# Substitutions in a nanobody designed against a cytochrome c oxidase subunit

The starting design was a 126-residue nanobody modelled against a largely helical surface of a cytochrome c oxidase subunit from Pentapetalae. All structures and binding effects were predicted computationally, and none was measured.

Target sequence: MAEIELKTAPADFRFPTTNQTRHCFTRYIEFHRCVAAKGEESGDCGKFAKYYRSLCPGEWVEKWNEQRESGTFPGPL

Starting design: EVQLVESGGGLVQPGGSLRLSCAASGRTVRFWYLAWYRQAPGKGRELVAGINRKGRTKYADSVKGRFTISRDNAKNTLYLQMNSLRPEDTAVYYCAADRMAPPNSLNFPEEFMDYWGQGTLVTVSS

In silico complex, binder last:
């Protein structure tokens, strides 16, 4: 039988959303850590909110919010 | 996509009441933050009231005790009951929604509202 499949091309320059995904997740975490430390009513966390909202697809944030509410969020929150 | 359409505005005398509705279409908004904003002539737009996905609410000080925000998720609709209306309540009222808000937050920053209605005019005048 024939041999091994071809190698895939290097991913880094072809998957810019991968770096954006990591930055999105990181900013989401930073925002919620800020809120945990300073309270939900604090204005000091606004810049972190702007960051994750500008980087993250809305459906990811919706899912993460649901996961945090149910205790199943995979991150360090 | 998602559309928000306000209704129920009009001319009313001081001390009167109005109920505004905001019908959402395109998808359910039951998990989103919903809010009413208003803009009086020559002034900036301001938060009137907000309601999060858990049903908790926030009101501007100028409307506390007179206005009640509510949502009916089965009808995909946001409401604002306005009682004891005053001339300074005259404004265009906008329905707005934030898709990304955390579940327990009571912050309704205007800059985070992703969806806006066209507005409905409320005039409070003798």
């Amino acid at each position: 039988m024939a041999e091994i499949e071809l190698k895939t091309a290097p991913a880094d320059f072809r998957f810019p959303t991968t770096n954006q995904t990591r930055h999105c997740f990181t900013r989401y975490i930073e925002f919620h850590r800020c809120v945990a430390a300073k309270g939900e009513e604090s204005g000091d966390c606004g810049k972190f909110a702007k960051y994750y909202r500008s980087l993250c697809p809305g459906e990811w944030v919706e899912k993460w919010n649901e996961q945090r509410e149910s205790g199943t969020f995979p991150g360090p929150l | 996509e998602v559309q928000l359409v306000e209704s129920g505005g009009g001319l009313v005398q001081p001390g009167g009441s109005l109920r505004l509705s905001c019908a959402a279409s395109g998808r359910t908004v039951r998990f989103w933050y919903l809010a009413w904003y208003r803009q009086a002539p020559g002034k900036g737009r301001e938060l009137v009231a907000g309601i999060n996905r858990k049903g908790r609410t926030k009101y501007a000080d100028s409307v506390k005790g007179r206005f009640t925000i509510s949502r009916d998720n089965a009808k995909n609709t946001l409401y604002l009951q306005m009682n004891s209306l005053r001339p300074e309540d005259t404004a265009v009222y906008y329905c707005a929604a934030d898709r990304m808000a955390p579940p327990n937050s009571l912050n309704f920053p205007e800059e985070f509202m992703d969806y806006w209605g066209q507005g409905t005019l409320v005039t409070v005048s003798s």

Residues are numbered sequentially along each chain, not by an antibody scheme. CDR3 supplied most of the interface: its Met100 lay against target Arg53, Gly58 and Val61, its Pro102 against target Phe31 and His32, and its Phe112 against target Ala49, Lys50 and Arg53. Salt bridges joined binder Arg27 and Arg99 to target Glu62, binder Arg53 and Lys54 to target Glu69, and binder Asp98 and Glu111 to target Arg53 and Lys50, respectively. Both chains had a Phe31 and an Arg53.

## E111A and F112A

This design was a poorer predicted binder than the start. The alanines removed the carboxylate that had paired with target Lys50 and the ring that had covered target Ala49, Lys50 and Arg53. The nanobody could no longer be placed reliably on the target, and either loss could have been responsible.

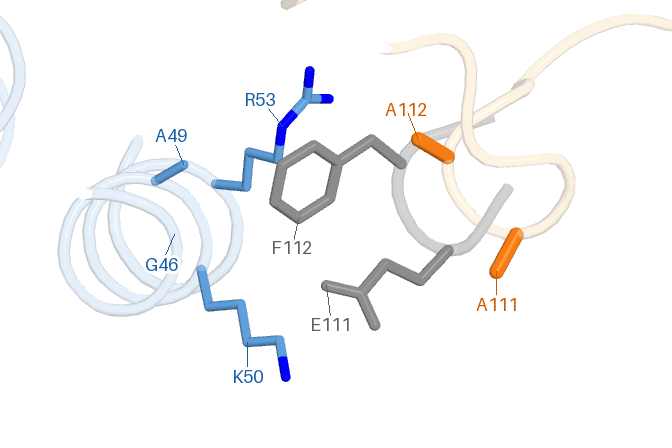
E111A and F112A near target Ala49, Lys50 and Arg53, with old side chains gray, new ones orange and target residues blue. Only one of the repeated predictions is pictured each time, with dashes for its possible hydrogen bonds; the text counts only contacts that most of the models share.

## N104S

Predicted affinity was essentially unchanged by N104S, and the starting design was retained. Asn104 in CDR3 only grazed target Glu40, as did the smaller serine, so there was probably little to gain or lose.

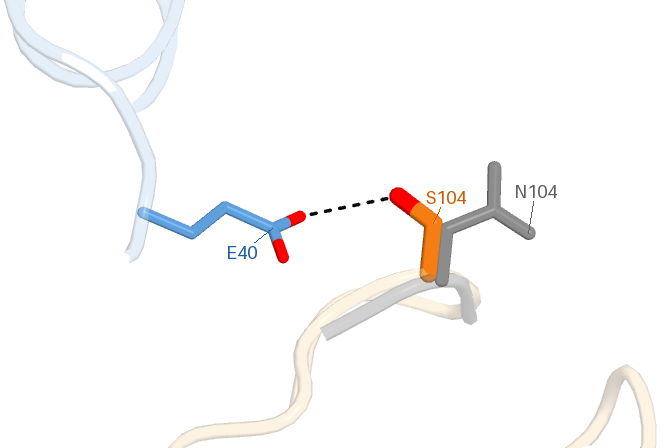
N104S beside target Glu40.

## N104Y

With N104Y, predicted affinity again stayed about level, and the substitution was not kept. The larger ring merely brushed target Glu40 and Glu69. A backbone hydrogen bond between binder Met100 and target Asn65 disappeared without evident cost.

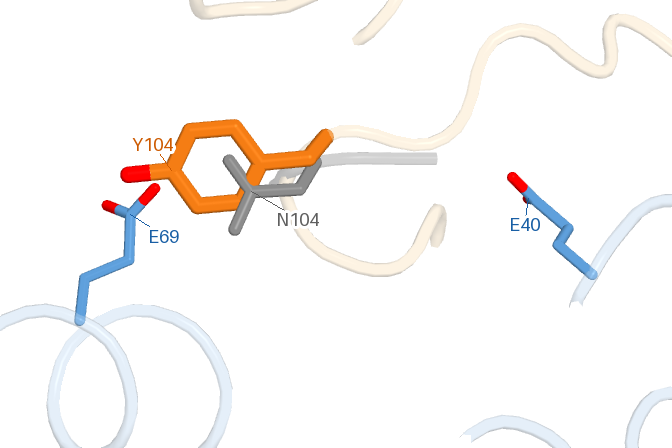
N104Y with target Glu40 and Glu69.

## R30S and P103I

Predicted affinity rose sharply with R30S and P103I, giving a new best design so far. Position 30 in CDR1 made no consistent target contact as either residue. In CDR3, proline had rested on target Asn65 and Glu69, whereas isoleucine lay against Glu69. Binder Phe31 gained contact with target Glu69, and binder Asn107 a hydrogen bond to target Glu41. Binder Met100 reached target Cys56 but lost its backbone bond to Asn65. Isoleucine may have relaxed the loop while preserving a nonpolar surface, although its effect was not separated from that of R30S.

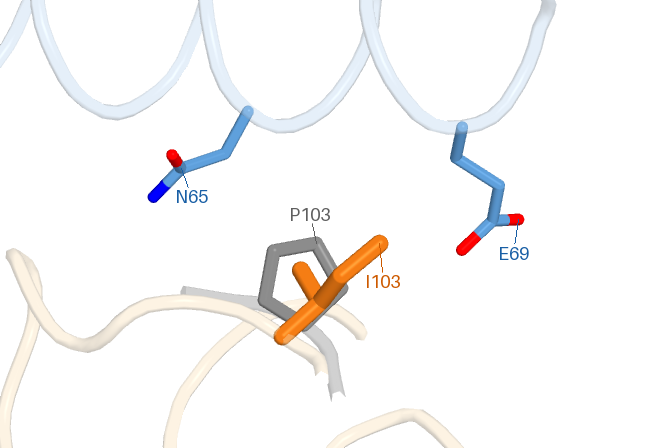
P103I with target Asn65 and Glu69.

## Y33G

Adding Y33G produced a better predicted binder, which was carried forward. Neither tyrosine nor glycine at this CDR1 position steadily touched the target. Elsewhere, binder Arg56 formed a salt bridge and binder Asn104 a hydrogen bond with target Glu40, and binder Leu106 settled against target Glu41. The recently gained Met100 and Asn107 contacts were lost. Removing the bulky ring may have let neighbouring loops rearrange.

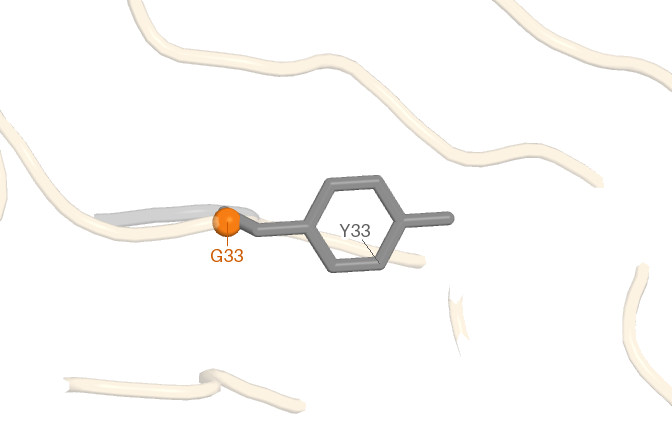
Y33G, with no target residue close enough to be drawn.

## R27Y and I103K

Together, R27Y and I103K were expected to reduce affinity greatly. Tyrosine in CDR1 could not reproduce the salt bridge from Arg27 to target Glu62, and lysine introduced a charge where Ile103 had by now rested on both target Asn65 and Glu69. No dependable binding arrangement emerged, so the new contacts were unknown.

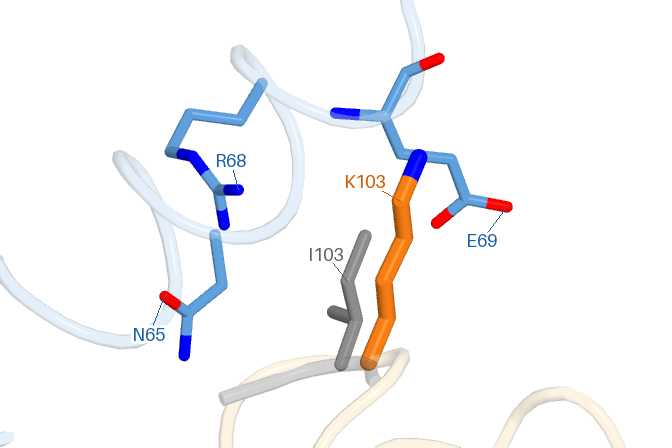
I103K near target Asn65, Arg68 and Glu69.

## R53A and I103P

Predicted affinity fell when R53A accompanied the reversion I103P. Alanine in CDR2 gave up both the packing and the salt bridge with target Glu69. Proline touched target Asn65 and Glu69 as isoleucine had, but contacts with target Glu40 shifted from binder Arg56 and Asn104 to binder residues 105–107. The lost arginine or the more constrained loop could have contributed.

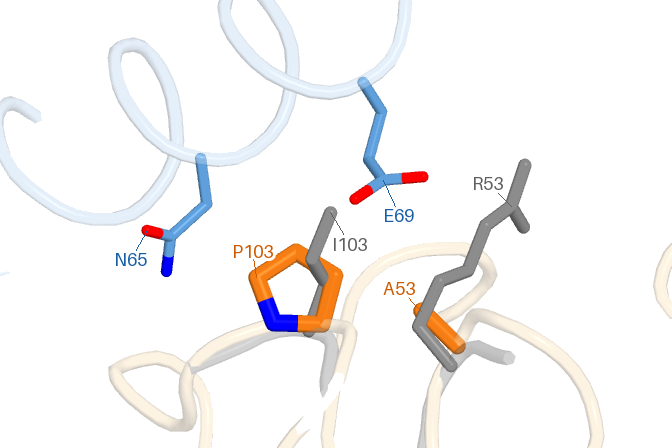
R53A and I103P with target Asn65 and Glu69.

## M100F and F112W

The design carrying M100F and F112W was a much poorer predicted binder. Binder Phe100 preserved the contacts of methionine and added packing against target Tyr52, while binder Trp112 stayed on target Arg53 but exchanged Lys50 for Ala49. Binder Trp32 lost its hydrogen bond to target Glu62. The bulkier CDR3 side chains may have fitted less well, though these modest contact changes did not explain so large a decline.

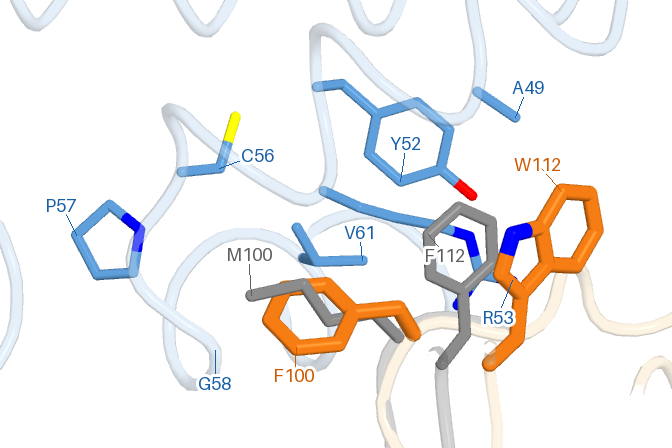
M100F and F112W among target Ala49, Tyr52, Arg53, Gly58 and Val61.

## R53F and F112Y

Combining R53F with F112Y lowered predicted affinity. Binder Phe53 still lay against target Glu69 but could not form a salt bridge. Binder Tyr112 kept contact with target Arg53 and lost Lys50, while binder Arg99 gained contact with target Glu59. The added hydroxyl may have been unsuited to a site where phenylalanine could cover the hydrocarbon stems of basic residues.

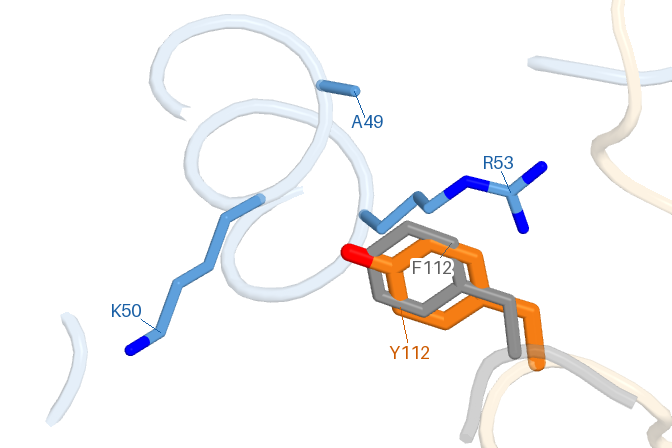
F112Y beside target Ala49, Lys50 and Arg53.

## R53Y and R99T

R53Y with R99T was expected to reduce affinity. Binder Tyr53 and Thr99 still touched target Glu69 and Glu62, respectively, but both salt bridges were gone, and the short threonine did not reach target Gly58. Binder Ile103 left target Asn65, and contacts around target Glu40 rearranged. Removing two positive charges plausibly worsened the match to this acidic helix.

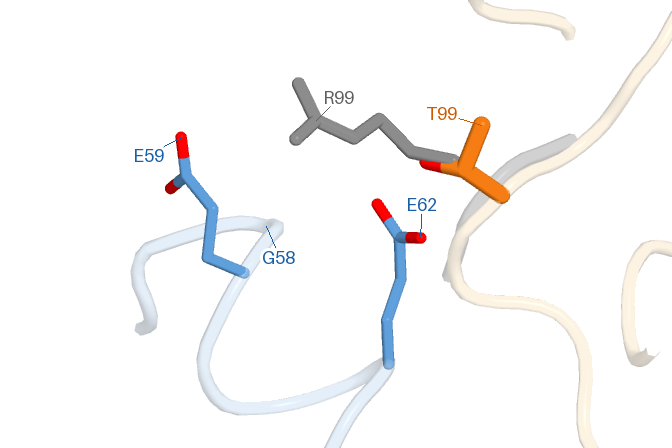
R99T with target Gly58, Glu59 and Glu62.

## K54H and P102E

Predicted affinity fell steeply with K54H and P102E. Histidine in CDR2 replaced the salt bridge to target Glu69 with a hydrogen bond. Binder Glu102 stayed against target Phe31 and His32, hydrogen-bonded to the latter and paired with target Arg68, but sat close to the negative charge of target Glu40. Binder Arg56 lost its bridge to that glutamate, and binder Phe31 and Trp32 lost some packing. Repulsion and the cost of burying a carboxylate may have outweighed the gains, which included new salt bridges to target Glu66 and Lys50.

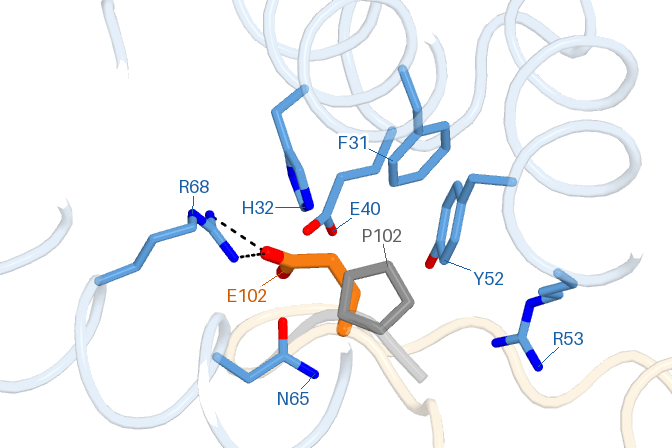
P102E among target Phe31, His32, Glu40 and Arg68.

## F31S and F112L

A far poorer predicted binder resulted from F31S and F112L. Binder Phe31 in CDR1 had covered target Glu66 and Glu69, and binder Phe112 had covered target Lys50 and Arg53. The new complex was too uncertain for contacts to be assigned. The smaller side chains probably offered too little packing surface at one or both sites.

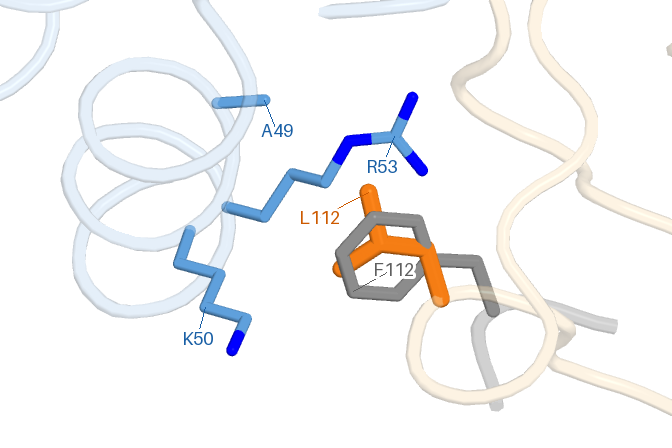
F112L near target Ala49, Lys50 and Arg53.

## R53G and P109D

R53G and P109D were expected to enhance affinity, and this became the best design so far. Glycine abandoned the packing and salt bridge with target Glu69, while CDR3 position 109 had no persistent target contact before or after. Binder Met100 regained its backbone hydrogen bond to target Asn65, and binder Ser105 and the Leu106 backbone bonded to target Glu40. Binder Phe31 and Arg99 lost packing on target Glu69 and Glu62, respectively, and binder Arg56 lost its salt bridge. The benefit may have come through loop conformation. Binder Arg53 was dispensable here, suggesting that its earlier replacements may have suffered from their partner substitutions.

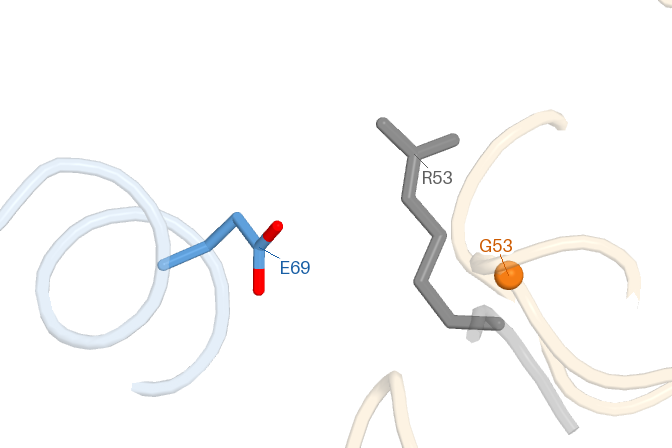
R53G beside target Glu69.

## D98K

The single substitution D98K caused a large fall in predicted affinity. Asp98 in CDR3 had formed a salt bridge with target Arg53, whereas lysine found no stable partner on the target. Binder Phe112 also lost contact with target Lys50, and new contacts from binder Arg99, Met100 and Asn107 did not compensate. Reversing the charge beside the target arginine was the likely cause.

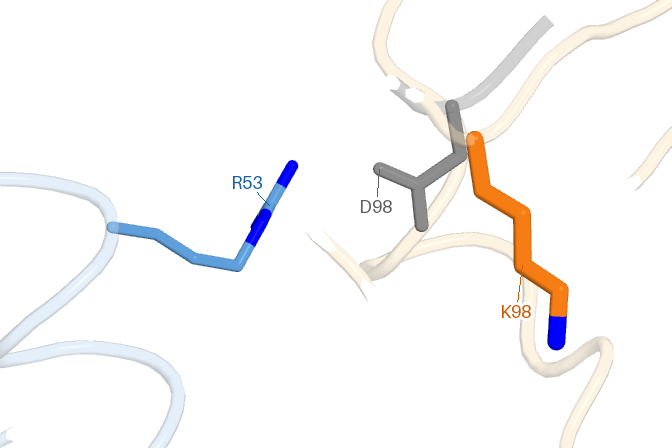
D98K beside target Arg53.

## R99P and P102Y

With R99P and P102Y, the nanobody was a much poorer predicted binder. Binder Pro99 touched target Glu62 but lacked arginine's salt bridge to it and its packing on Gly58 and Glu59. Binder Tyr102 retained target Phe31 and His32 and also reached Val35. However, binder Met100 and Ile103 lost contacts with target Asn65, suggesting that adding one proline and removing another had disturbed CDR3.

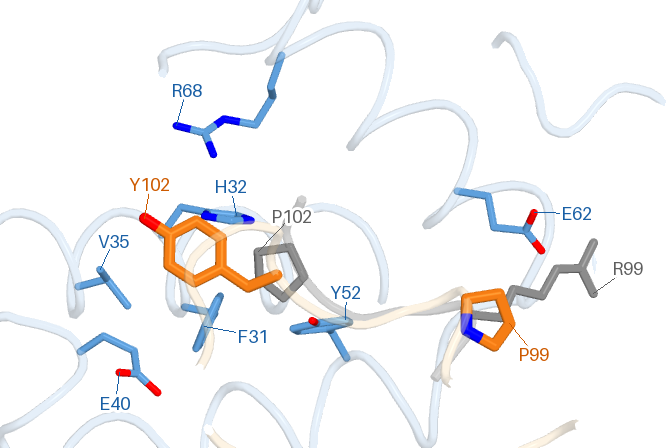
R99P and P102Y with target Phe31, His32, Val35 and Glu62.

## K54Y and R99Y

Predicted affinity declined with K54Y and R99Y. Binder Tyr54 lay against target Glu69 and hydrogen-bonded to it, and binder Tyr99 covered target Gly58 and Glu62. Both salt bridges were lost, as was the packing of binder Trp32 on target Glu62. Neutral rings apparently served these glutamates less well than positive charges had.

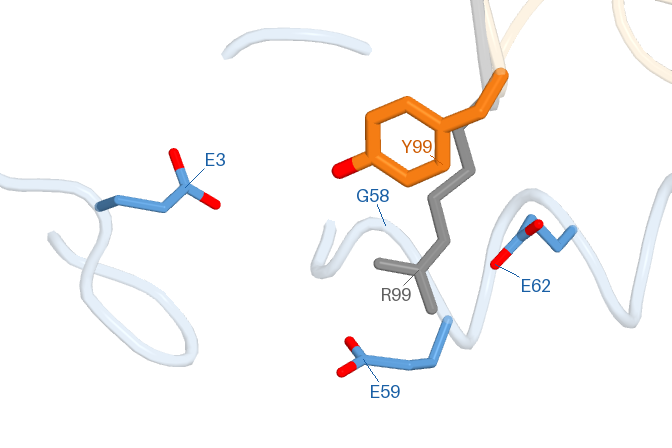
R99Y near target Gly58, Glu59 and Glu62.

## The final design and what the target favors

The best design overall carried R30S, Y33G, R53G, P103I and P109D. It was a far better predicted binder than the start, with a confidently modelled interface.

Final design: EVQLVESGGGLVQPGGSLRLSCAASGRTVSFWGLAWYRQAPGKGRELVAGINGKGRTKYADSVKGRFTISRDNAKNTLYLQMNSLRPEDTAVYYCAADRMAPINSLNFDEEFMDYWGQGTLVTVSS

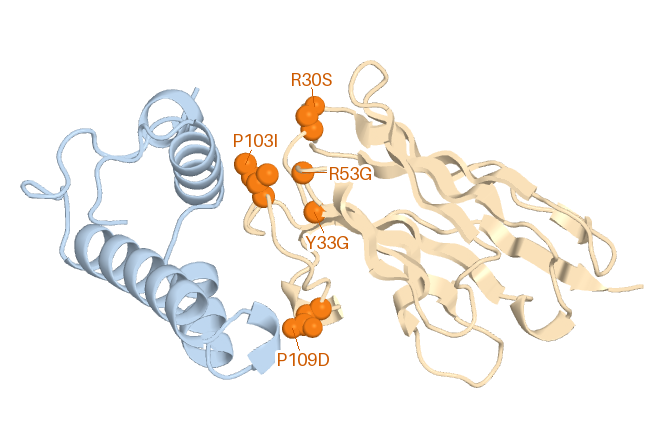
The final complex, with the target pale blue, the binder pale orange and side chains that differ from the start as orange spheres.

The predictions favored a binder that matched two oppositely charged regions. Target Arg53 was best met by an acidic residue at binder position 98, the one charge preference tested by a single substitution. Target Glu62 and Glu69 were best met by basic residues at binder positions 27, 54 and 99, with aromatic binder Phe31 and Trp32 along the same helix.

Packing was best with a flexible methionine at binder position 100, a compact proline at 102, a nonpolar isoleucine at 103 and phenylalanine at 112, while binder residues 105–107 engaged target Glu40. These packing preferences came from paired substitutions and were individually less certain. Glycine at binder position 33 helped without touching the target.

The predictions argued against a positive charge at binder position 98, and more tentatively against an acid near target Glu40, neutral replacements for binder Arg99, and either larger or smaller side chains in place of binder Phe112.